The target is a branched-chain amino acid ABC transporter substrate-binding protein from Bacillota.

Target sequence: MLANNVNDIMESFDFTDSIVTEVRWEENLLDLVVVVDYYWDVQDGRDDTRLLKIIFKNCVKADFQIGKELPLSNNEINKESLFTIVLFKEKTESEFNTGNQKHMELFTTDYSIPWLTVICSEVMLEEQ

Starting antibody Fv, numbered sequentially along each chain: VH: EVTLKESGPALVKPTQTLTLTCTFSGFSESPEFLQFGWIRQPPGKALEWLANILPGDKKVYNPSLKNRLTISKDTSKNQVVLTMTNMDPVDTATYYCARTQDRAFDVWGQGTMVTVSS VL: DIQMTQSPSSLSASVGDRVTITCLASEDIKGFLAWYQQKPGKAPKLLIYAASNLQSGVPSRFSGSGSGTDYTLTISSLQPEDFATYYCQQGYKYPYTFGGGTKVEIK

A model of the two together, with the target as the first chain:
């Protein structure tokens, strides 16, 4: 367990320039898992990057925006920038921030709107 | 029509502090998502990376210069600022700001020549 | 720091020639390699990013290839407007570093 809440993740980790490699559901479809190739491992002195799991616990909403316009060409789909993270943040002014719900947004280099929006109970970070 | 424009003094005396401002416009992205870097080029020589500023105000400096450099971004003014202390004649160069994307620099300013001389 | 060794340092070629410029990294840079063109008195212009991806607006006669430590920029048919100095840059690990440049002169 690298971190077990949003605040610790945001304080200790920076996903800028990390690449999303996989998205899957776990825990009987309650948890959304986003696997990232964590760029900053090498910058922090490791020999190579780790695959890290961003685990969105007990999701009530998960929305993806894959491309700007459809249909995408194969060239557009294969561009690394579609999956390269620019910013991962919690949206603090949200109609969904009630009680223990977290409104999370993940942006890539090709869009000014979130690539992924998740409403969940908590976020955890683990090594794959 | 994306633009970047560097501004600052053309002449600086040794030991003085250089402040360079990069004004950016025309990007479709909100300024908080934009990443920028500073690169310099001494006359007739190769390019040297100085610093990057990333989303979330993360700053990365060339370690050979890290105690001399400060980079900041003011999204309300559409500006990126580089400060470099204790200037020396070897720091004479053209200074460029550039937009960082995909671990490269895809949009460059025209550059500003800074001469460090007594 | 990752050293980028560029060769040749200069070359002369005729319009229509195929030109090849190489860049050697001191360690594996995992394909995070960019190529720039710079004309006298001008800022650099991005040609290629991530080793082989052509930047928007760049002519298709430019191409990039390579992996690991060895990378190549190719101009398939040299045009008069292609005389310039070319730089490679690695973006794998900070500090980002550039090659020493290759000056291409048109005969």
């Amino acid at each position: 367990m690298l971190a077990n809440n949003v605040n610790d993740i945001m304080e200790s980790f920076d996903f800028t320039d990390s690449i999303v490699t996989e998205v899957r559901w776990e825990e009987n479809l309650l948890d959304l898992v986003v696997v990232v190739d964590y760029y900053w491992d090498v910058q922090d002195g490791r020999d190579d990057t780790r695959l890290l799991k961003i685990i969105f616990k007990n999701c009530v909403k998960a929305d993806f925006q894959i491309g700007k316009e459809l249909p995408l060409s194969n060239n557009e789909i294969n561009k690394e920038s579609l999956f390269t993270i620019v910013l991962f943040k919690e949206k603090t002014e949200s109609e969904f921030n009630t009680g223990n719900q977290k409104h999370m947004e993940l942006f890539t280099t090709d869009y000014s709107i979130p690539w992924l929006t998740v409403i969940c109970s908590e976020v955890m970070l683990e090594e794959q | 029509e994306v633009t970047l424009k560097e501004s600052g003094p053309a002449l600086v005396k040794p030991t003085q502090t250089l402040t360079l401002t990069c004004t950016f416009s025309g990007f479709s992205e909100s300024p908080e998502f934009l990443q920028f870097g500073w690169i310099r080029q001494p006359p007739g020589k190769a390019l040297e990376w100085l610093a990057n500023i990333l989303p979330g105000d993360k700053k990365v400096y060339n370690p050979s210069l890290k105690n001399r450099l400060t980079i900041s971004k003011d999204t309300s003014k559409n500006q990126v600022v580089l400060t470099m202390t204790n200037m020396d004649p070897v720091d004479t160069a053209t200074y460029y700001c550039a937009r960082t994307q995909d671990r490269a620099f895809d949009v460059w300013g025209q550059g500003t020549m800074v001469t460090v001389s007594s | 720091d990752i050293q980028m060794t560029q060769s040749p340092s200069s070359l002369s070629a005729s319009v229509g020639d195929r030109v090849t410029i190489t860049c050697l990294a001191s360690e594996d840079i995992k394909g995070f390699l960019a190529w720039y063109q710079q004309k006298p008195g001008k800022a650099p212009k991005l040609l290629i990013y991530a080793a082989s991806n052509l930047q928007s607006g760049v002519p298709s006669r430019f191409s990039g290839s390579g992996s690991g430590t060895d990378y190549t920029l190719t101009i398939s048919s040299l045009q008069p407007e292609d005389f310039a100095t070319y730089y490679c840059q690695q973006g794998y690990k900070y500090p980002y570093t550039f090659g020493g440049g290759t000056k291409v002169e048109i005969k």

Every effect described here rests on how a model rates a predicted interface, so structures and outcomes alike are computed, not measured.

What does light Y96V, in CDR-L3, do to the starting design, which serves as the first baseline?

Prediction: Computed binding stays about the same. Light Tyr96 only grazes target Asp17 and Tyr39, and the smaller valine makes no lasting contact. The ring seems to contribute little in this setting, and the baseline keeps its tyrosine.

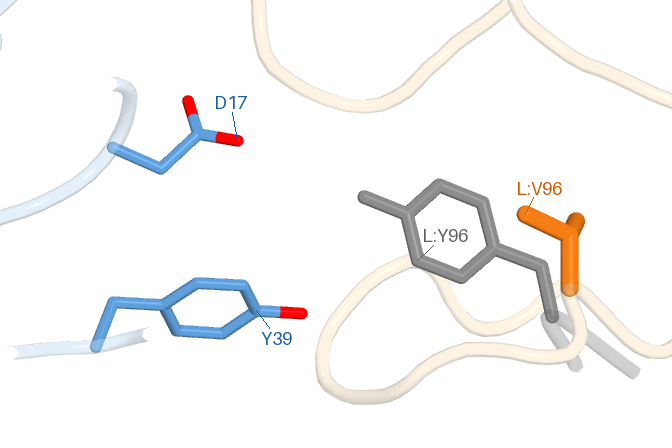
Light Y96V near target Asp17 and Tyr39, with the old side chain gray, the new one orange and target residues blue. The close-ups each come from a single predicted structure, whose polar contacts are dashed; some don't hold up in repeat predictions, and the text doesn't count them.

How do heavy D102H and R103I, neighbors in CDR-H3, fare together?

Prediction: The variant scores about level with the baseline and is not kept. Heavy Asp102 only skims target Ser81 and Thr109, whereas histidine rests against both and hydrogen-bonds to Ser81. Heavy Arg103 donates a hydrogen bond to the backbone of target Asp17 and lies against Tyr39; isoleucine touches both but cannot make that bond.

Elsewhere, light Phe32, Gly91 and Tyr96 engage target Tyr39, while heavy Glu32 loses its salt bridge to target Lys89 and heavy Leu54 leaves target Thr16. Gains and losses may cancel, though neither replacement can be judged separately.

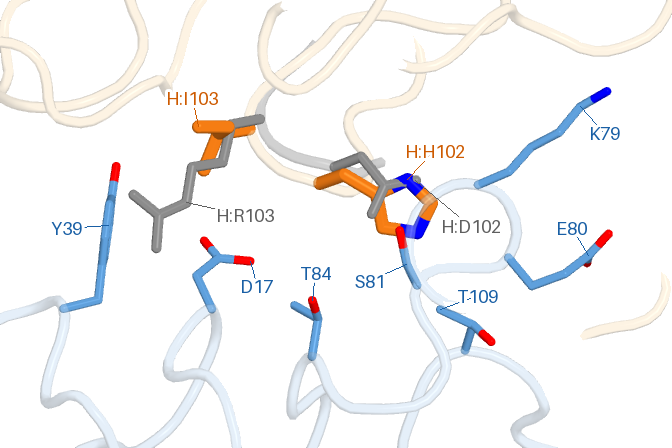
Heavy D102H and R103I with target residues including Asp17, Tyr39, Ser81 and Thr109.

What happens when heavy R103Y in CDR-H3 is paired with light K93W in CDR-L3?

Prediction: This variant is a poorer predicted binder, and the baseline stands. The pair removes heavy Arg103, with its bond to the target Asp17 backbone, and light Lys93, which leans on target Val42. The model cannot place the resulting antibody reliably, so its contacts are unknown. Bulky rings may fit badly where flexible, positively charged side chains sit, but either replacement could be responsible.

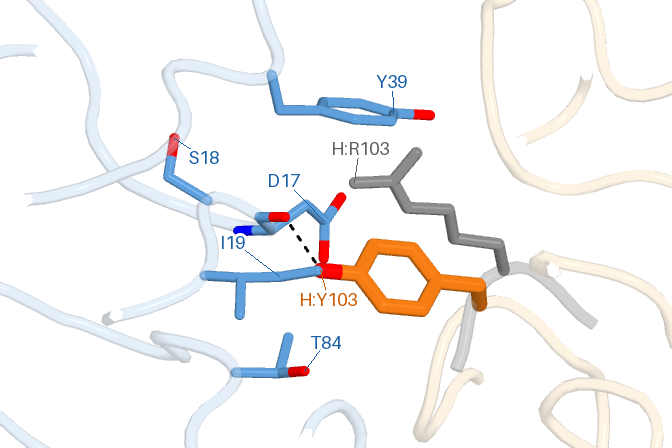
Heavy R103Y with target Asp17, Ser18, Ile19, Tyr39 and Thr84.

What is the effect of heavy D102G alone, in CDR-H3?

Prediction: Computed binding goes down, so heavy Asp102 stays. The aspartate has only marginal contact with target Ser81 and Thr109, and the glycine variant has no dependable modelled arrangement, so contacts do not explain the loss. One possibility is that glycine loosens the loop that positions heavy Arg103.

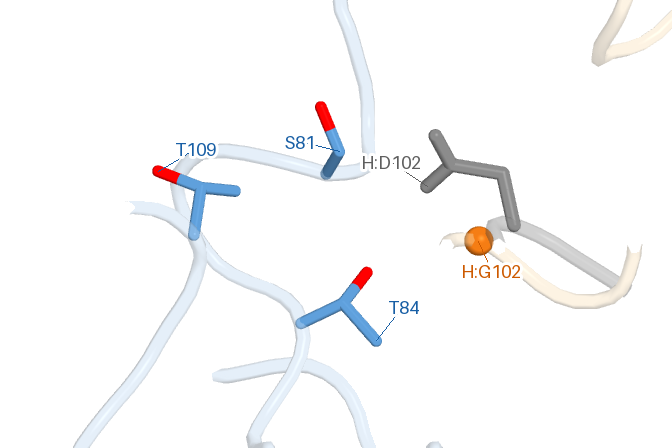
Heavy D102G near target Ser81, Thr84 and Thr109.

How does heavy F33L, in CDR-H1, compare with the baseline?

Prediction: It is predicted to bind better and becomes the new baseline. Heavy Phe33 sits against target Leu87 and Phe107. Leucine keeps those contacts and also reaches Val86, suggesting that it follows this hydrophobic patch more closely than a flat ring does. CDR-H3 gains too: heavy Gln101 hydrogen-bonds to target Asp110, while heavy Asp102 meets target Ser81 and hydrogen-bonds to Thr109.

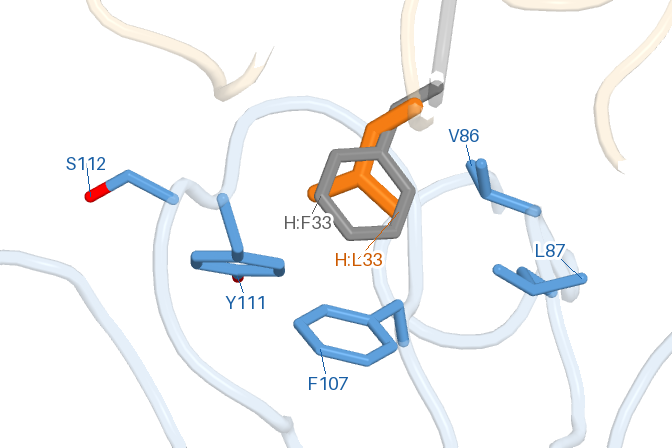
Heavy F33L with target residues including Val86, Leu87 and Phe107.

What if that leucine becomes its isomer, through heavy L33I?

Prediction: The variant scores below the baseline, and leucine is retained. Isoleucine holds on to target Leu87 but loses Val86 and Phe107. The CDR-H3 hydrogen bonds to target Thr109 and Asp110 also disappear, although heavy Glu29 and Glu32 pick up contacts with target Tyr111 and Leu87, respectively. Since the isomers match in size, shape is the likely cause: branching next to the backbone appears to cover this patch less well.

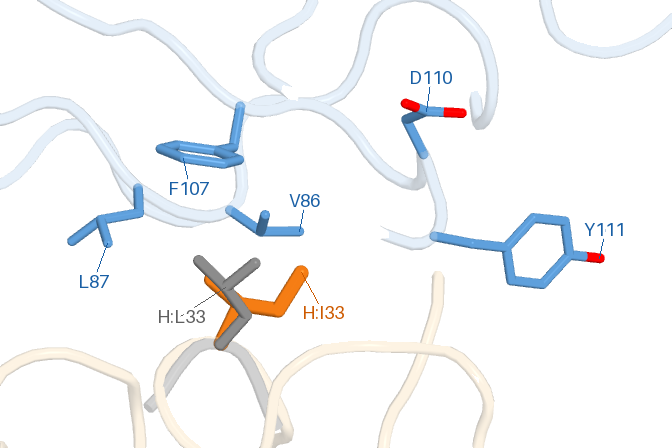
Heavy L33I with target Val86, Leu87, Phe107, Asp110 and Tyr111.

What follows from heavy T100V, which trades a hydroxyl for a methyl in CDR-H3?

Prediction: Predicted binding is essentially unchanged, and heavy Thr100 remains. Neither side chain makes sustained contact with the target, which may explain the tolerance. Light Phe32 loses its contact with target Ile19, and the light Tyr92 backbone its hydrogen bond to target Gln43, at no evident cost.

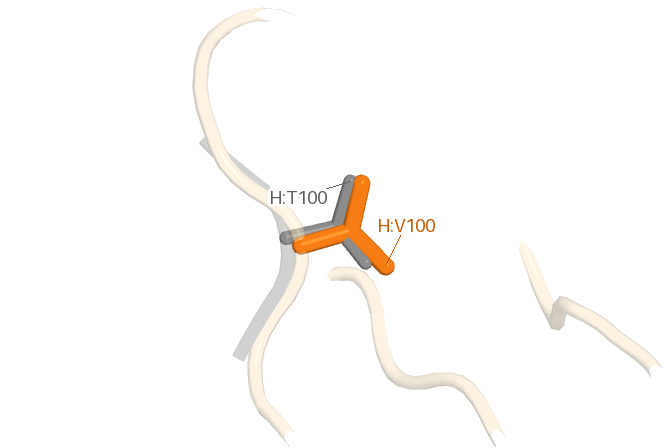
Heavy T100V, with no target residue near enough to be drawn.

How does the design respond to light F32W in CDR-L1 together with light Y49P in the framework?

Prediction: Computed binding goes up sharply, and both replacements join the baseline. Tryptophan lies against target Ile19, as phenylalanine does, while proline gives up the contact between light Tyr49 and target Lys79.

The new bonds appear elsewhere. Heavy Asp102 hydrogen-bonds to target Thr84, and target Tyr39 exchanges a hydrogen bond with the light Tyr92 backbone for bonds with the light Gly91 backbone and light Tyr96. The pair may let the loops settle more favorably around Tyr39, but neither replacement is tested alone, so the credit cannot be divided.

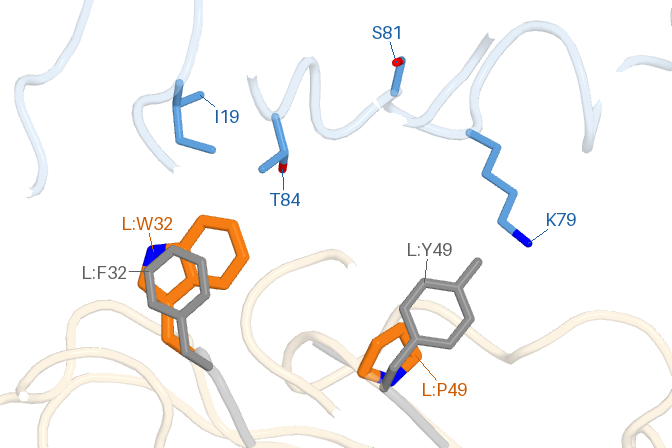
Light F32W and Y49P with target Ile19, Lys79, Ser81 and Thr84.

What do heavy R103F in CDR-H3 and light Y92V in CDR-L3 do in combination?

Prediction: The result is a far poorer predicted binder and is set aside. In the baseline, heavy Arg103 bonds to the target Asp17 backbone and nestles among Asp17, Ile19 and Tyr39. Light Tyr92 touches target Val42 and hydrogen-bonds to Asp48 and, through its backbone, to Gln43. Neither new side chain can form such hydrogen bonds, which may matter, but the variant yields no trustworthy complex and the two effects cannot be separated.

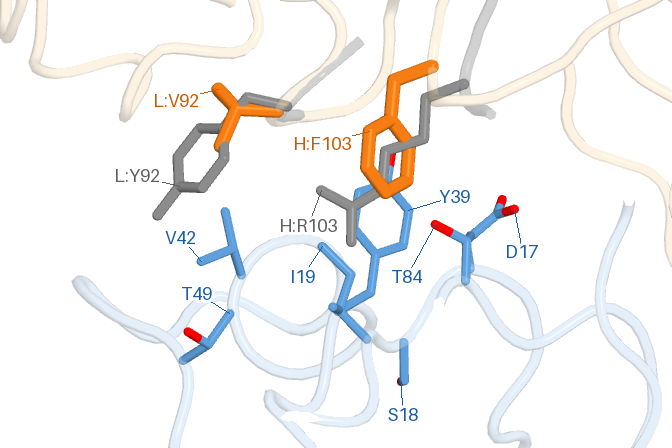
Heavy R103F and light Y92V with target residues including Asp17, Ile19, Tyr39 and Val42.

What about heavy R103A on its own?

Prediction: This replacement is predicted to diminish binding greatly, so arginine stays. The model finds no convincing placement for the variant. A methyl group can neither bond to the target Asp17 backbone nor fill much of the space beside Ile19 and Tyr39. Because nothing else changes, the loss can be assigned to heavy position 103.

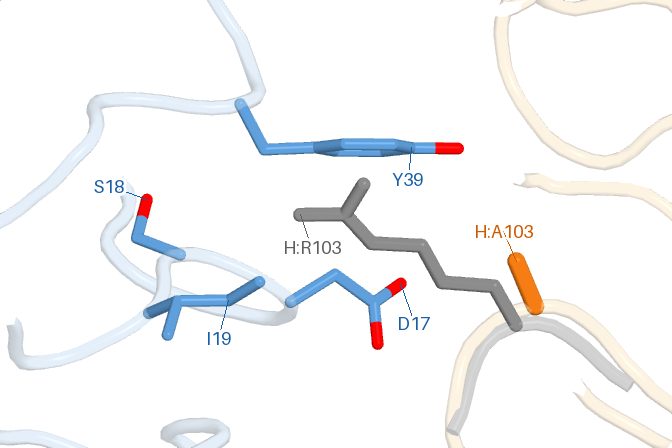
Heavy R103A with target Asp17, Ser18, Ile19 and Tyr39.

How does a small polar side chain fare there, in heavy R103T?

Prediction: It scores far below the baseline and is also dropped. Threonine still touches target Asp17 and Tyr39 but lacks the backbone bond and the Ile19 contact. Heavy Asp102 loses its hydrogen bond to target Thr109, and added packing against target Thr84 and Tyr39 does not compensate.

Isoleucine also lacks the backbone bond yet is tolerated alongside heavy D102H on an earlier baseline. The position may therefore need enough nonaromatic bulk, with the hydrogen bond only part of the explanation.

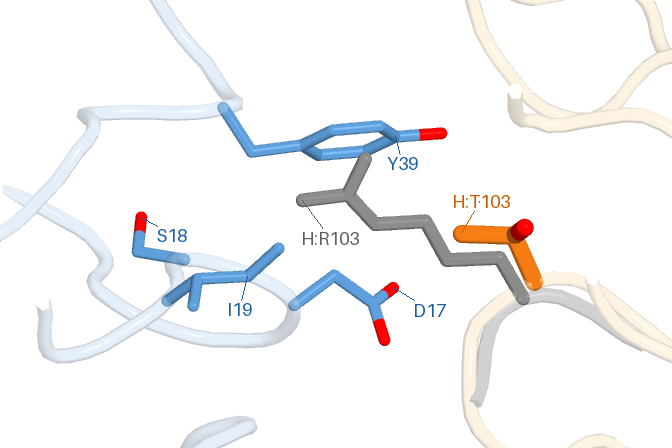
Heavy R103T beside target Asp17, Ser18, Ile19 and Tyr39.

What comes of adding a side chain in CDR-H2 with heavy G56T?

Prediction: The replacement is predicted to boost binding and is carried forward. Heavy Gly56 has no persistent target contact, whereas threonine rests on target Asp14 and hydrogen-bonds to it, a natural pairing for a hydroxyl and an acidic residue. Heavy Gln35 also gains a hydrogen bond to target Asp17, and light Trp32 reaches target Leu82. Together these apparently outweigh the lost salt bridge between heavy Lys58 and target Asp14.

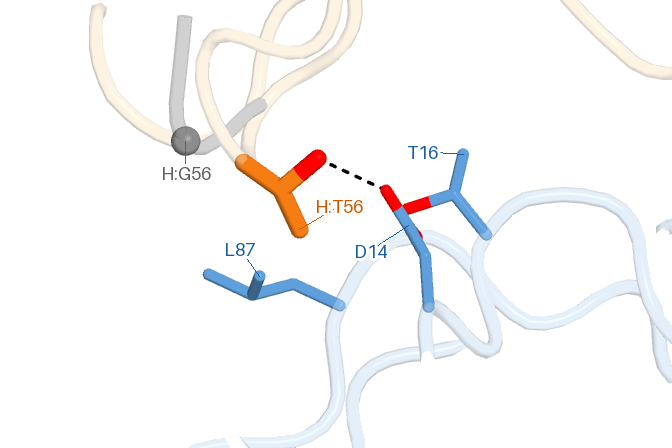
Heavy G56T with target Asp14, Thr16 and Leu87.

Where does heavy Q101R, in CDR-H3, stand against this baseline?

Prediction: The two score about the same, and glutamine is kept. Both side chains lie against target Thr109, and arginine adds a salt bridge to Asp110, while light Trp32 loses touch with target Leu82. That loss, or the cost of drawing charged groups out of water, may offset the new attraction.

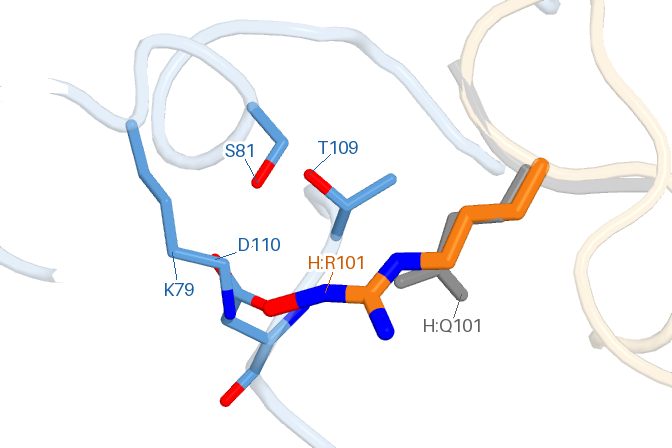
Heavy Q101R with target Lys79, Ser81, Thr109 and Asp110.

What does heavy T56D do in CDR-H2?

Prediction: The variant is predicted to bind worse, so threonine stays. Aspartate loses the hydrogen bond and packing with target Asp14 and merely brushes Leu87. The bond from heavy Gln35 to target Asp17 goes as well. A negative charge is probably repelled by Asp14, whereas threonine offers a side-chain hydrogen-bond donor that both aspartate and glycine lack.

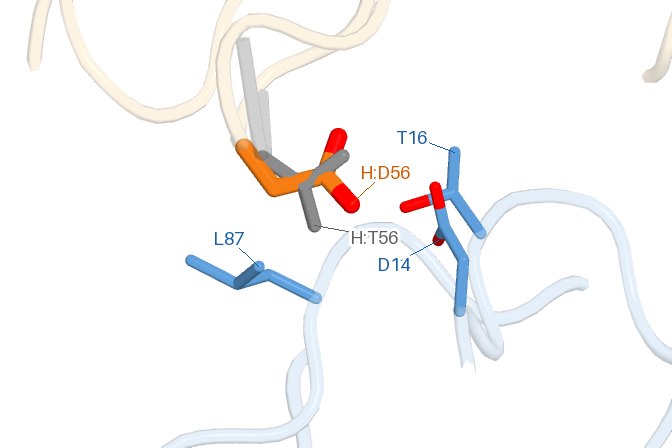
Heavy T56D near target Asp14, Thr16 and Leu87.

The best design overall carries heavy F33L and G56T with light F32W and Y49P, and it is predicted to bind far better than the start.

Its sequence: VH: EVTLKESGPALVKPTQTLTLTCTFSGFSESPELLQFGWIRQPPGKALEWLANILPTDKKVYNPSLKNRLTISKDTSKNQVVLTMTNMDPVDTATYYCARTQDRAFDVWGQGTMVTVSS VL: DIQMTQSPSSLSASVGDRVTITCLASEDIKGWLAWYQQKPGKAPKLLIPAASNLQSGVPSRFSGSGSGTDYTLTISSLQPEDFATYYCQQGYKYPYTFGGGTKVEIK

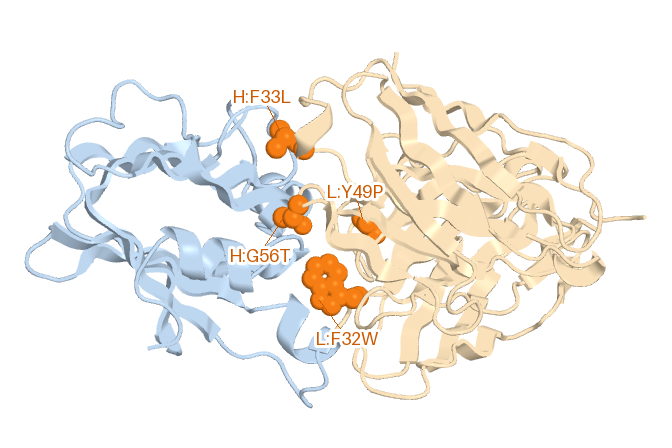
The whole final complex, with the target pale blue, the binder pale orange and side chains that differ from the start as orange spheres.

For this target, the predictions favor well-fitted hydrophobic side chains combined with hydrogen-bond donors near target Asp14 and Asp17. On the heavy chain, that means leucine at 33 against target Val86, Leu87 and Phe107, threonine at 56 facing target Asp14, and arginine at 103 spanning target Tyr39 and the Asp17 backbone. On the light chain, they favor Trp32, against target Ile19 and Leu82, together with Pro49.

The modelled interface also rests on heavy Leu54, Lys58 and Val60 and light Tyr94 around target Trp40, and on CDR-L3 along target Tyr39, Val42 and Gln43. Salt bridges link heavy Glu32 to target Lys89 and light Lys30 to target Asp48. Most of these supporting positions are not tested individually.

On the heavy chain, the predictions argue against isoleucine at 33, aspartate at 56, glycine at 102 and small side chains at 103. Aromatic residues at heavy 103 are also suspect, although they appear only alongside light-chain replacements.